The target was an antibiotic biosynthesis monooxygenase from Alphaproteobacteria.

Target sequence: MRGITITYSFDGNEAEWQATIRTFIEAINADPEAAGKFTYQVAVADDGKSRVHWGRWDSAETLAHVQSQPYFQAFAPKVKQFAGETLTTTGHDITLKSSGW

Starting nanobody, numbered sequentially along the chain: EVQLVESGGGQVETGGSLRLSCQASGSTSGIILTAWFRQRPGKEREFVATIYSKTGSTTYGSSVKGRFTISRDNAKSTVYLQMNSLKPEDTAVYYCYASEFLPHSWGQGTQVTVSS

Backbone model:
Amino acid sequence: MRGITITYSFDGNEAEWQATIRTFIEAINADPEAAGKFTYQVAVADDGKSRVHWGRWDSAETLAHVQSQPYFQAFAPKVKQFAGETLTTTGHDITLKSSGW
Amino acid sequence: EVQLVESGGGQVETGGSLRLSCQASGSTSGIILTAWFRQRPGKEREFVATIYSKTGSTTYGSSVKGRFTISRDNAKSTVYLQMNSLKPEDTAVYYCYASEFLPHSWGQGTQVTVSS
């Protein structure tokens, strides 16, 4: 199982940011080929500005499916816009996890 | 951004073989995976094969497993799809796909035609 961590700083329009994230999360949950196979979490750090996304997927097929969907194609440019030059991405091999993940 | 150029499509008889190539250019160090998709006549685009950049691990669609092999040549920034034991059902436009997660790229596609 592989995943990605995305971090950035954001101090723009919070309502727009929340709506964008919510739309993506809801689309994942509604997609039978993604739900339970592609999981995604988004957090706001205690400073109110730093944002963390953590995504993981069971297979390369699942990732390629999600990324070919209109809902991902709408989401990705918005995150790049929100993050500007502060965007950092790191790929991971998820080797260990507790139950419930 | 990454640009992708496919080649190697064409016409072949049932039972024949072809090798598709996908050459990546631009800033390729961020690619997480490269994949092949295909669009058969009247069908939606479907997954064929993928290779992870870091590990070299591969995954195949059920209809091509055992017949198709995805591989890479990092020195040439090229990913290949070896297609063996081709069937008329494999007739499609084949697309190369590369993901850097947020940025992603599609090639323009290459036609594969398998005759009876």

Every structure and effect on binding described here was computed, and none was measured.

## Design 1: F101A

In the binder's CDR3, F101 packed against target I4, I6, F38, Y40, W57, L63 and F72, and its backbone hydrogen-bonded to target Q67. Replacing it with alanine was predicted to diminish binding. The variant could not be placed reliably, perhaps because nothing in this version of the loop made up for the lost ring. The starting sequence remained the template.

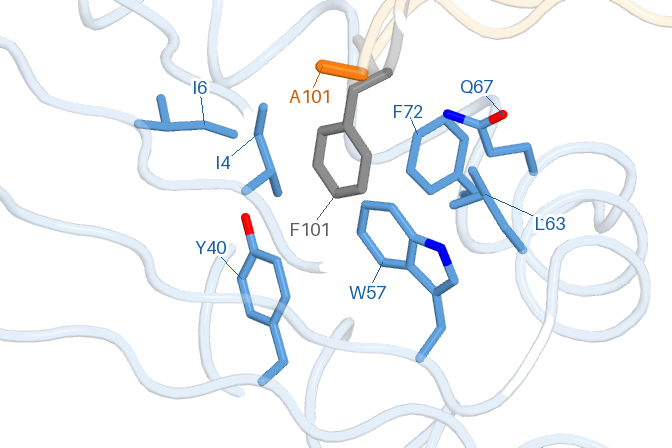
F101A, with the old side chain in gray, the new one in orange and target residues including I4, W57 and F72 in blue. Dashes in these pictures mark polar contacts in a single prediction; some don't hold up in repeat predictions, and the text doesn't count them.

## Design 2: S99A, F101A, P103S, H104Q

F101A was combined with three other CDR3 substitutions. S99 had hydrogen-bonded to target Q67, P103 had grazed target K80, and H104 had rested on target F72. Predicted affinity was much higher, and this design became the template.

A99 packed on target L63, A101 sat against target I4, I6 and T89, and S103 made only light contact. Q104 hydrogen-bonded to target S68 and the backbone of Q67, while the binder's E100 backbone gained a bond to Q67. Since F101A alone had been unfavorable, its effect apparently depended on its neighbors, which may have let the loop settle differently. No single substitution could be credited.

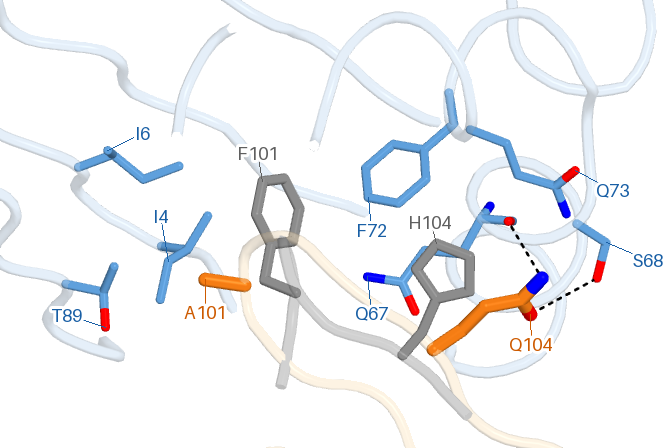
F101A and H104Q with target I4, I6, Q67, S68 and T89.

## Design 3: L102P

The binder's L102, in CDR3, lay against target I6, A76, V79, K80 and L87, a largely hydrophobic patch where a helix meets a strand and a loop. Proline here was predicted to destabilize the complex severely and was not kept. No dependable binding mode emerged. Proline reaches less far than leucine and restricts the backbone, and either property could have pulled the loop off this patch.

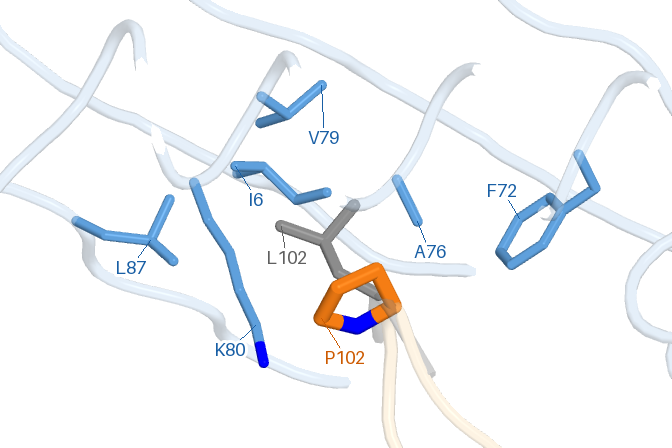
L102P with target I6, A76, V79, K80 and L87.

## Design 4: K54G, T55S, S103G, Q104G

In CDR2, K54 and T55 only brushed target R2. In CDR3, S103 lightly touched target Q67, F72 and K80, while Q104 bonded to target Q67 and S68. Shortening all four left predicted affinity about the same, and the template stayed.

G54 had no consistent partner, and S55 skimmed target R2 and D93. G104 lost the glutamine's bonds, but the G103 backbone gained one to target Q67, possibly offsetting the loss.

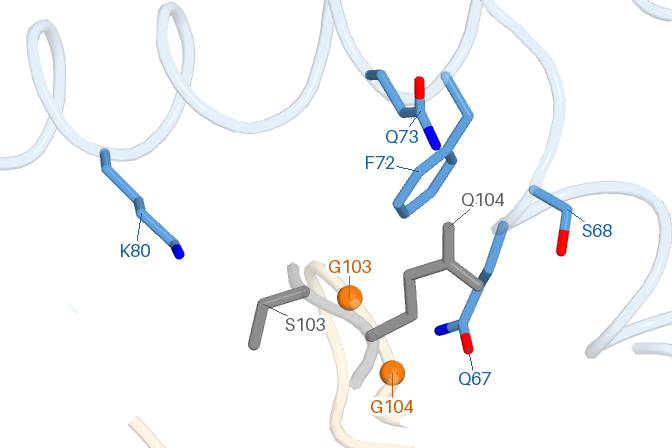
S103G and Q104G with target Q67, S68, F72 and K80.

## Design 5: L33Q, Y97R

L33 in CDR1 packed on target A60 and L63. Y97 in CDR3 packed on A64 of the same target helix and hydrogen-bonded to Q67. The pair of substitutions was expected to enhance affinity and was carried forward.

Q33 still touched target L63, and R97 preserved the tyrosine's contacts. The gains lay elsewhere: the binder's I32 backbone bonded to target R2, T55 bonded to target D93, and framework F47 reached target A60, although Y52 lost its bond to target W57. A small shift toward the target's strands may explain the result, but the two substitutions were not tested separately.

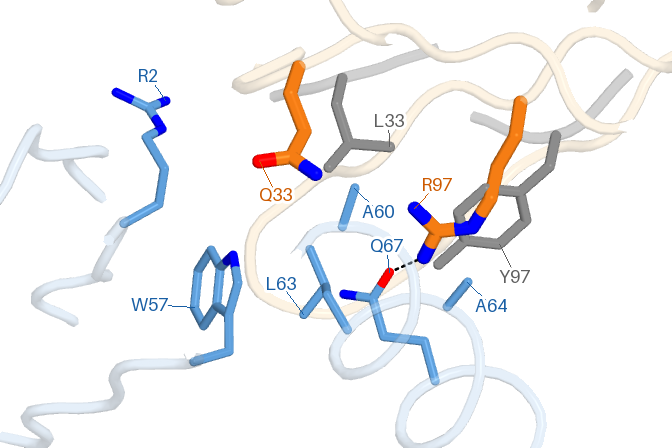
L33Q and Y97R with target A60, L63, A64 and Q67.

## Design 6: T50L, Y52W, L102Y, Q104H

In CDR2, T50 contacted target A60 and Y52 contacted target R2. In CDR3, L102 occupied its hydrophobic patch and Q104 bonded to target Q67 and S68. With all four replaced, predicted affinity was far lower, and the design was dropped. Its position on the target was uncertain. Added bulk in both loops may have prevented a close fit, though the responsible substitution could not be identified.

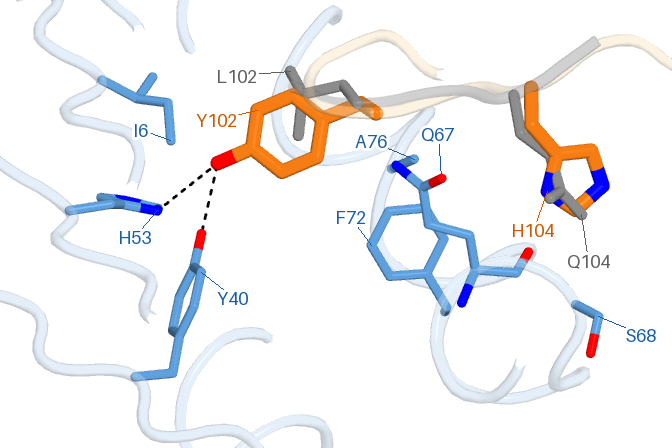
L102Y and Q104H with target I6, Q67, S68, F72 and A76.

## Design 7: Y52A

Y52 in CDR2 packed on R2, a residue on one of the target's strands. Trimming it to alanine was predicted to boost binding, making this the new template.

A52 still touched target R2. The binder's Q33 now hydrogen-bonded to that arginine and packed on target W57, and T55 pressed against target D93. The ring had probably been taking up room that its polar neighbors could use better.

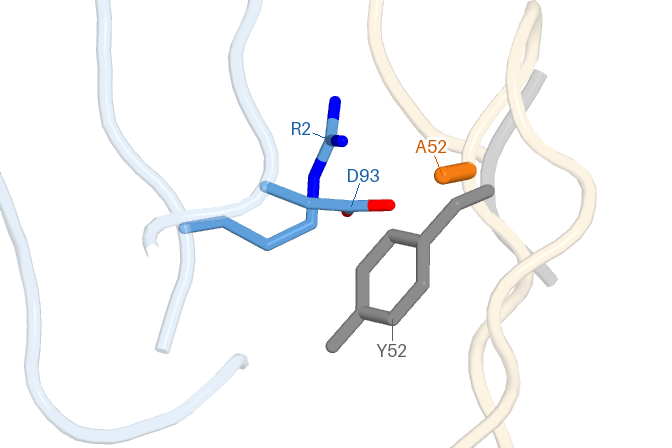
Y52A with target R2 and D93.

## Design 8: Q33D, R97W

Q33 in CDR1 bonded to target R2 and packed on W57 and L63, while R97 in CDR3 contacted target A64 and Q67. Aspartate and tryptophan at these positions were expected to leave affinity essentially unchanged and were not adopted.

D33 formed a salt bridge with target R2 but gave up W57 and L63. W97 covered target A60, L63 and A64 without bonding to Q67. Other contacts shifted too, including the loss of L102's packing on target L87. Gains and losses seemed to cancel.

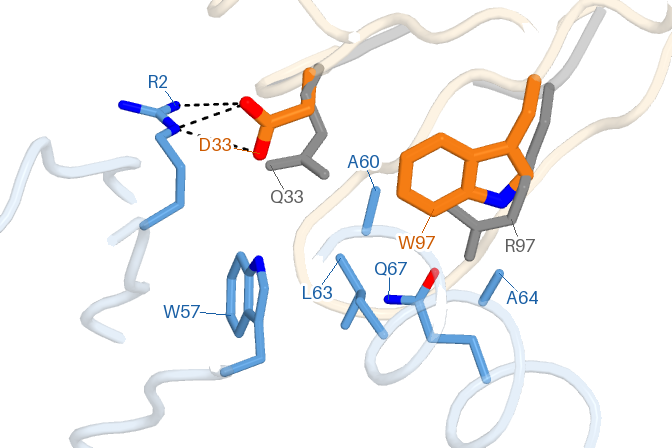
Q33D and R97W with target R2, A60, L63, A64 and Q67.

## Design 9: S57R

The binder's S57, in CDR2, hydrogen-bonded to target D93. Arginine made no clear difference to predicted binding, so serine was retained. R57 packed on target D93 and formed a salt bridge with it. The cost of desolvating the charges and ordering a long side chain may have consumed any advantage over the serine's bond.

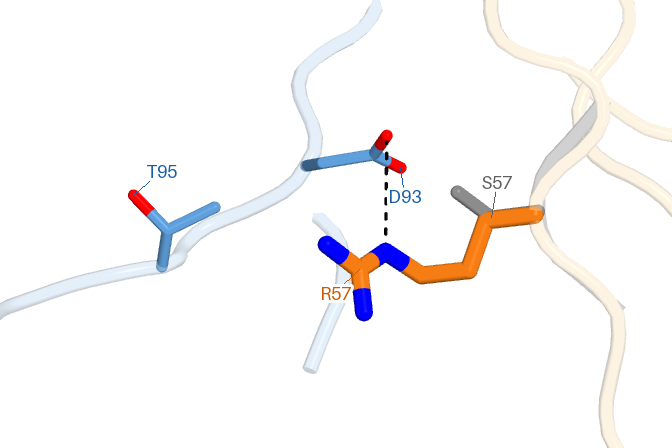
S57R with target D93 and T95.

## Design 10: A99P, S103V

Both CDR3 residues made only glancing contact, A99 with target L63 and Q67, and S103 with target Q67, F72 and K80. The substitutions were predicted to diminish binding sharply and were discarded. The complex could not be modelled with confidence. Such light contacts did not explain the loss, but proline and β-branched valine both limit backbone geometry and may have distorted the loop.

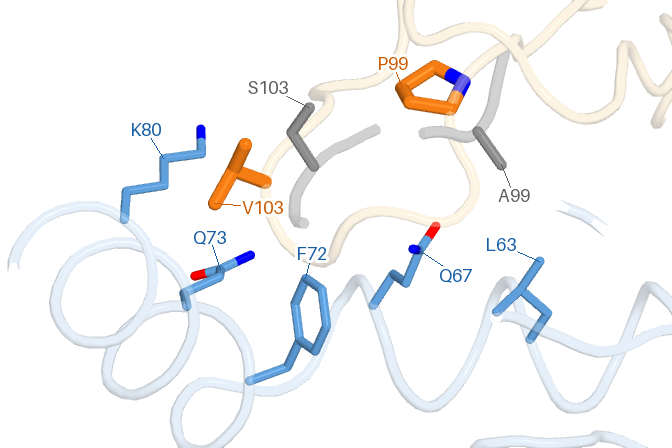
A99P and S103V, overlaid on the template's pose, with target L63, Q67, F72 and K80.

## Design 11: I32P

I32 in CDR1 packed on target I4, W57 and G91, and its backbone hydrogen-bonded to target R2. With proline, predicted affinity fell steeply, and the template was kept. No reliable pose was found. Proline lacks an amide hydrogen and constrains the chain, so it may have disrupted both the backbone bond and the packing against the strands.

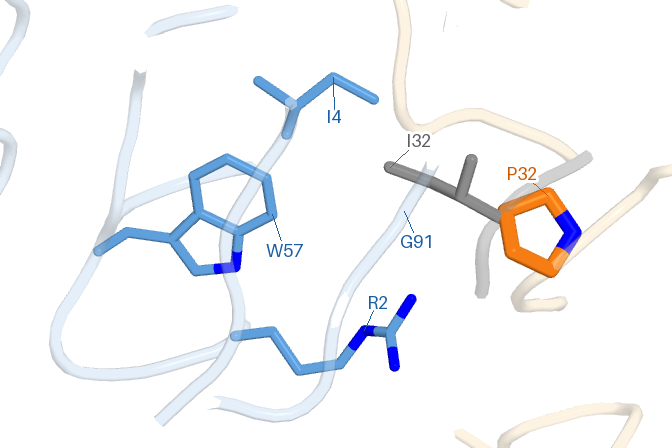
I32P with target R2, I4, W57 and G91.

## Design 12: L102Y, S103Y

Two tyrosines were placed in CDR3, replacing L102 on the hydrophobic patch and the lightly engaged S103. The change was expected to reduce affinity and was not carried forward.

Y102 kept target I6, A76 and V79 but traded K80 and L87 for F72 and F75. Y103 packed on and bonded to target K80, and Q33 gained a bond to target W57. However, the binder's I32 and A101 both lost target I4, and framework F37 lost target A64. The larger rings may have nudged the binder out of its close fit.

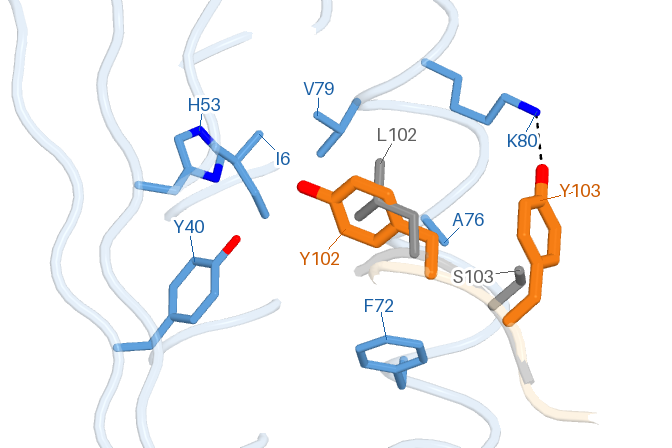
L102Y and S103Y with target I6, F72, A76, V79 and K80.

## Design 13: E100Q, L102P

In CDR3, E100 bonded through its backbone to target Q67, and L102 spanned the patch from target I6 to L87. Together, these substitutions were predicted to destabilize the complex greatly, leaving the template in place.

P102 reached only target A76, and Q100 merely grazed target Q67. Q33 also lost target W57, and Q104 lost target S68. Given design 3, the proline was the likelier cause.

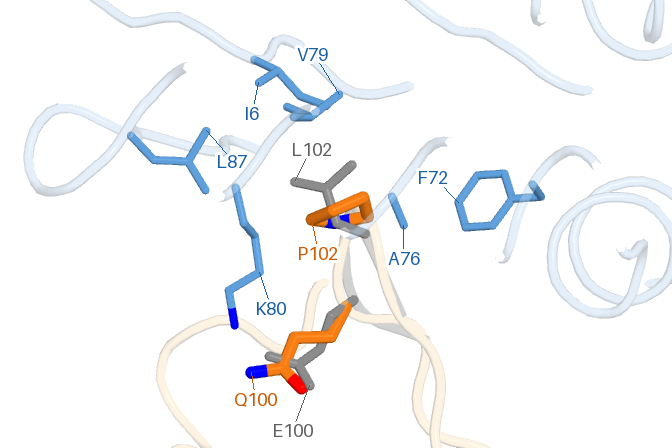
E100Q and L102P with target I6, A76, V79, K80 and L87.

## Design 14: A101G

The methyl group of A101 in CDR3 sat against target I4, I6 and T89. Predicted affinity was lower without it, so alanine stayed. G101 only skimmed these residues and target Q67 and F72. The methyl probably filled a small space on the strands, and glycine may also have loosened the loop.

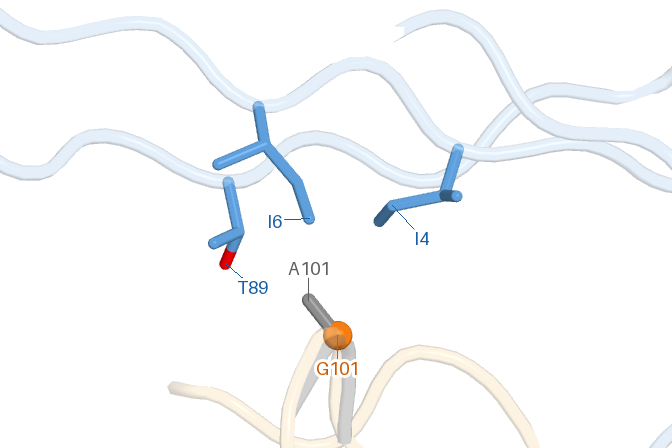
A101G with target I4, I6 and T89.

## Design 15: I32V, T55I

I32 in CDR1 contacted target R2, I4, W57 and G91, while T55 in CDR2 packed on and bonded to target D93. Predicted binding held about level, and the template was unchanged.

V32 retained the backbone bond to target R2 and the packing on I4 and G91, losing only W57. I55 touched target D93 without a hydrogen bond. Neither lost interaction appeared essential.

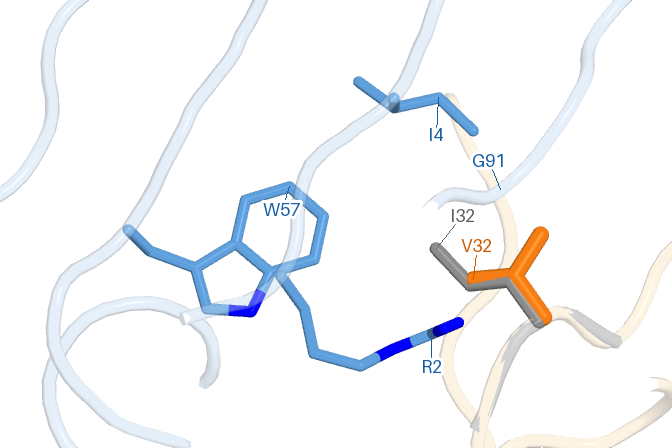
I32V with target R2, I4, W57 and G91.

## Design 16: L102R

Arginine replaced the CDR3 leucine that packed on target I6, A76, V79, K80 and L87. This was expected to reduce affinity drastically and was set aside. The prediction gave no trustworthy arrangement of the two chains. A positive charge was probably a poor match for a nonpolar patch bordered by target K80.

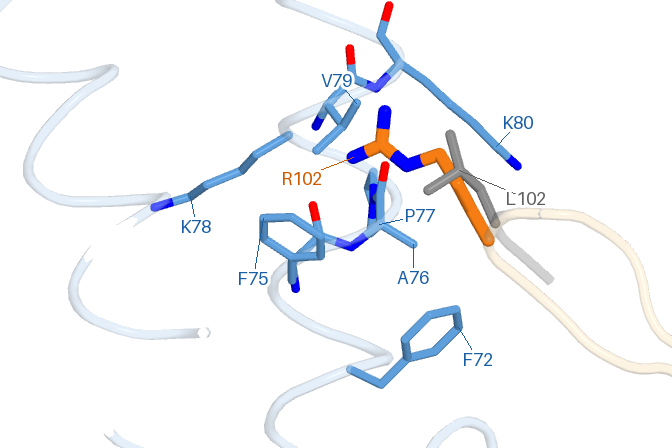
L102R, overlaid on the template's pose, with target F72, A76, V79 and K80.

## Design 17: A99V

A99 in CDR3 made slight contact with target L63 and Q67. Valine was predicted to diminish binding substantially, and alanine was kept.

V99 packed on target L63, but in CDR1, I32 lost target W57 and Q33 lost both W57 and L63. The branched side chain seemed to wedge CDR1 away from the target, so this lightly touching position probably had little room to spare.

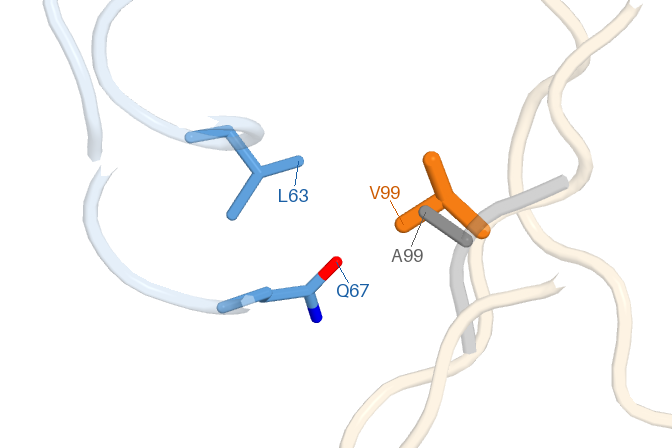
A99V with target L63 and Q67.

## Design 18: I32M, R97H, L102N, S103P

I32 in CDR1 lay on the target's strands. In CDR3, R97 contacted target A64 and Q67, L102 filled the hydrophobic patch, and S103 grazed the target nearby. Predicted affinity was much lower with these four substitutions, and none was retained. The binding mode was unresolved. Polar asparagine on the patch and proline in the loop were plausible causes, but neither was isolated.

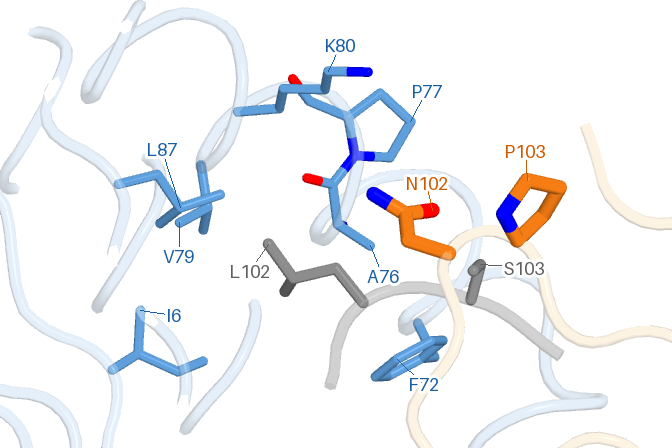
L102N and S103P with target I6, A76, V79, K80 and L87.

## Design 19: T50V, T55S

In CDR2, T50 packed on target A60, and T55 packed on and bonded to target D93. These conservative substitutions were predicted to leave the complex about as stable, so the template stood. V50 still met target A60, suggesting that the threonine's hydroxyl mattered little. S55 kept the bond to target D93 without the packing.

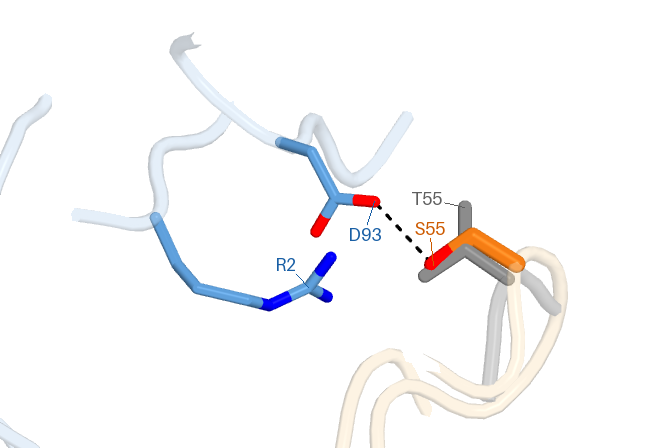
T55S with target R2 and D93.

## The final design

Design 7 was the best overall. It carried L33Q, Y52A, Y97R, S99A, F101A, P103S and H104Q, with a confidently modelled interface and far higher predicted affinity than the start.

Final sequence: EVQLVESGGGQVETGGSLRLSCQASGSTSGIIQTAWFRQRPGKEREFVATIASKTGSTTYGSSVKGRFTISRDNAKSTVYLQMNSLKPEDTAVYYCRAAEALSQSWGQGTQVTVSS

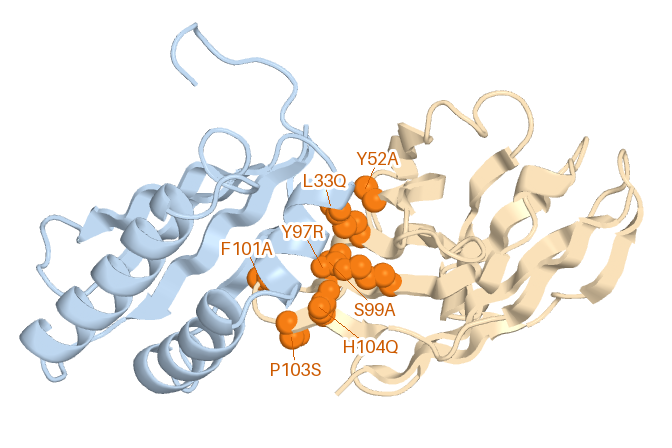
The whole final complex, with the target in pale blue, the binder in pale orange and side chains that differ from the start as orange spheres.

## What the predictions favored

The predictions favored leucine at binder position 102, against target I6, A76, V79, K80 and L87. Every design that replaced it had lower predicted affinity, with proline and arginine each tested alone. Beside it, in the remodelled CDR3, alanine was preferred to glycine at 101 and to valine at 99.

On the target's strands, the favored arrangement had isoleucine or valine at binder position 32, packing on target I4 and G91 with its backbone bonded to R2. A small residue at 52 appeared to let Q33 reach target R2 and W57. Short hydroxyl side chains at 55 and 57 sufficed for target D93.

Along the target helix from A60 to S68, binder F37, F47 and T50 supplied packing, while R97, Q104 and the E100 backbone supplied hydrogen bonds. Several of the polar contacts could be exchanged, and added salt bridges brought no predicted gain. The predictions argued against proline in CDR1 or CDR3, charge on the hydrophobic patch, and extra bulk that gained a local contact while displacing its neighbors.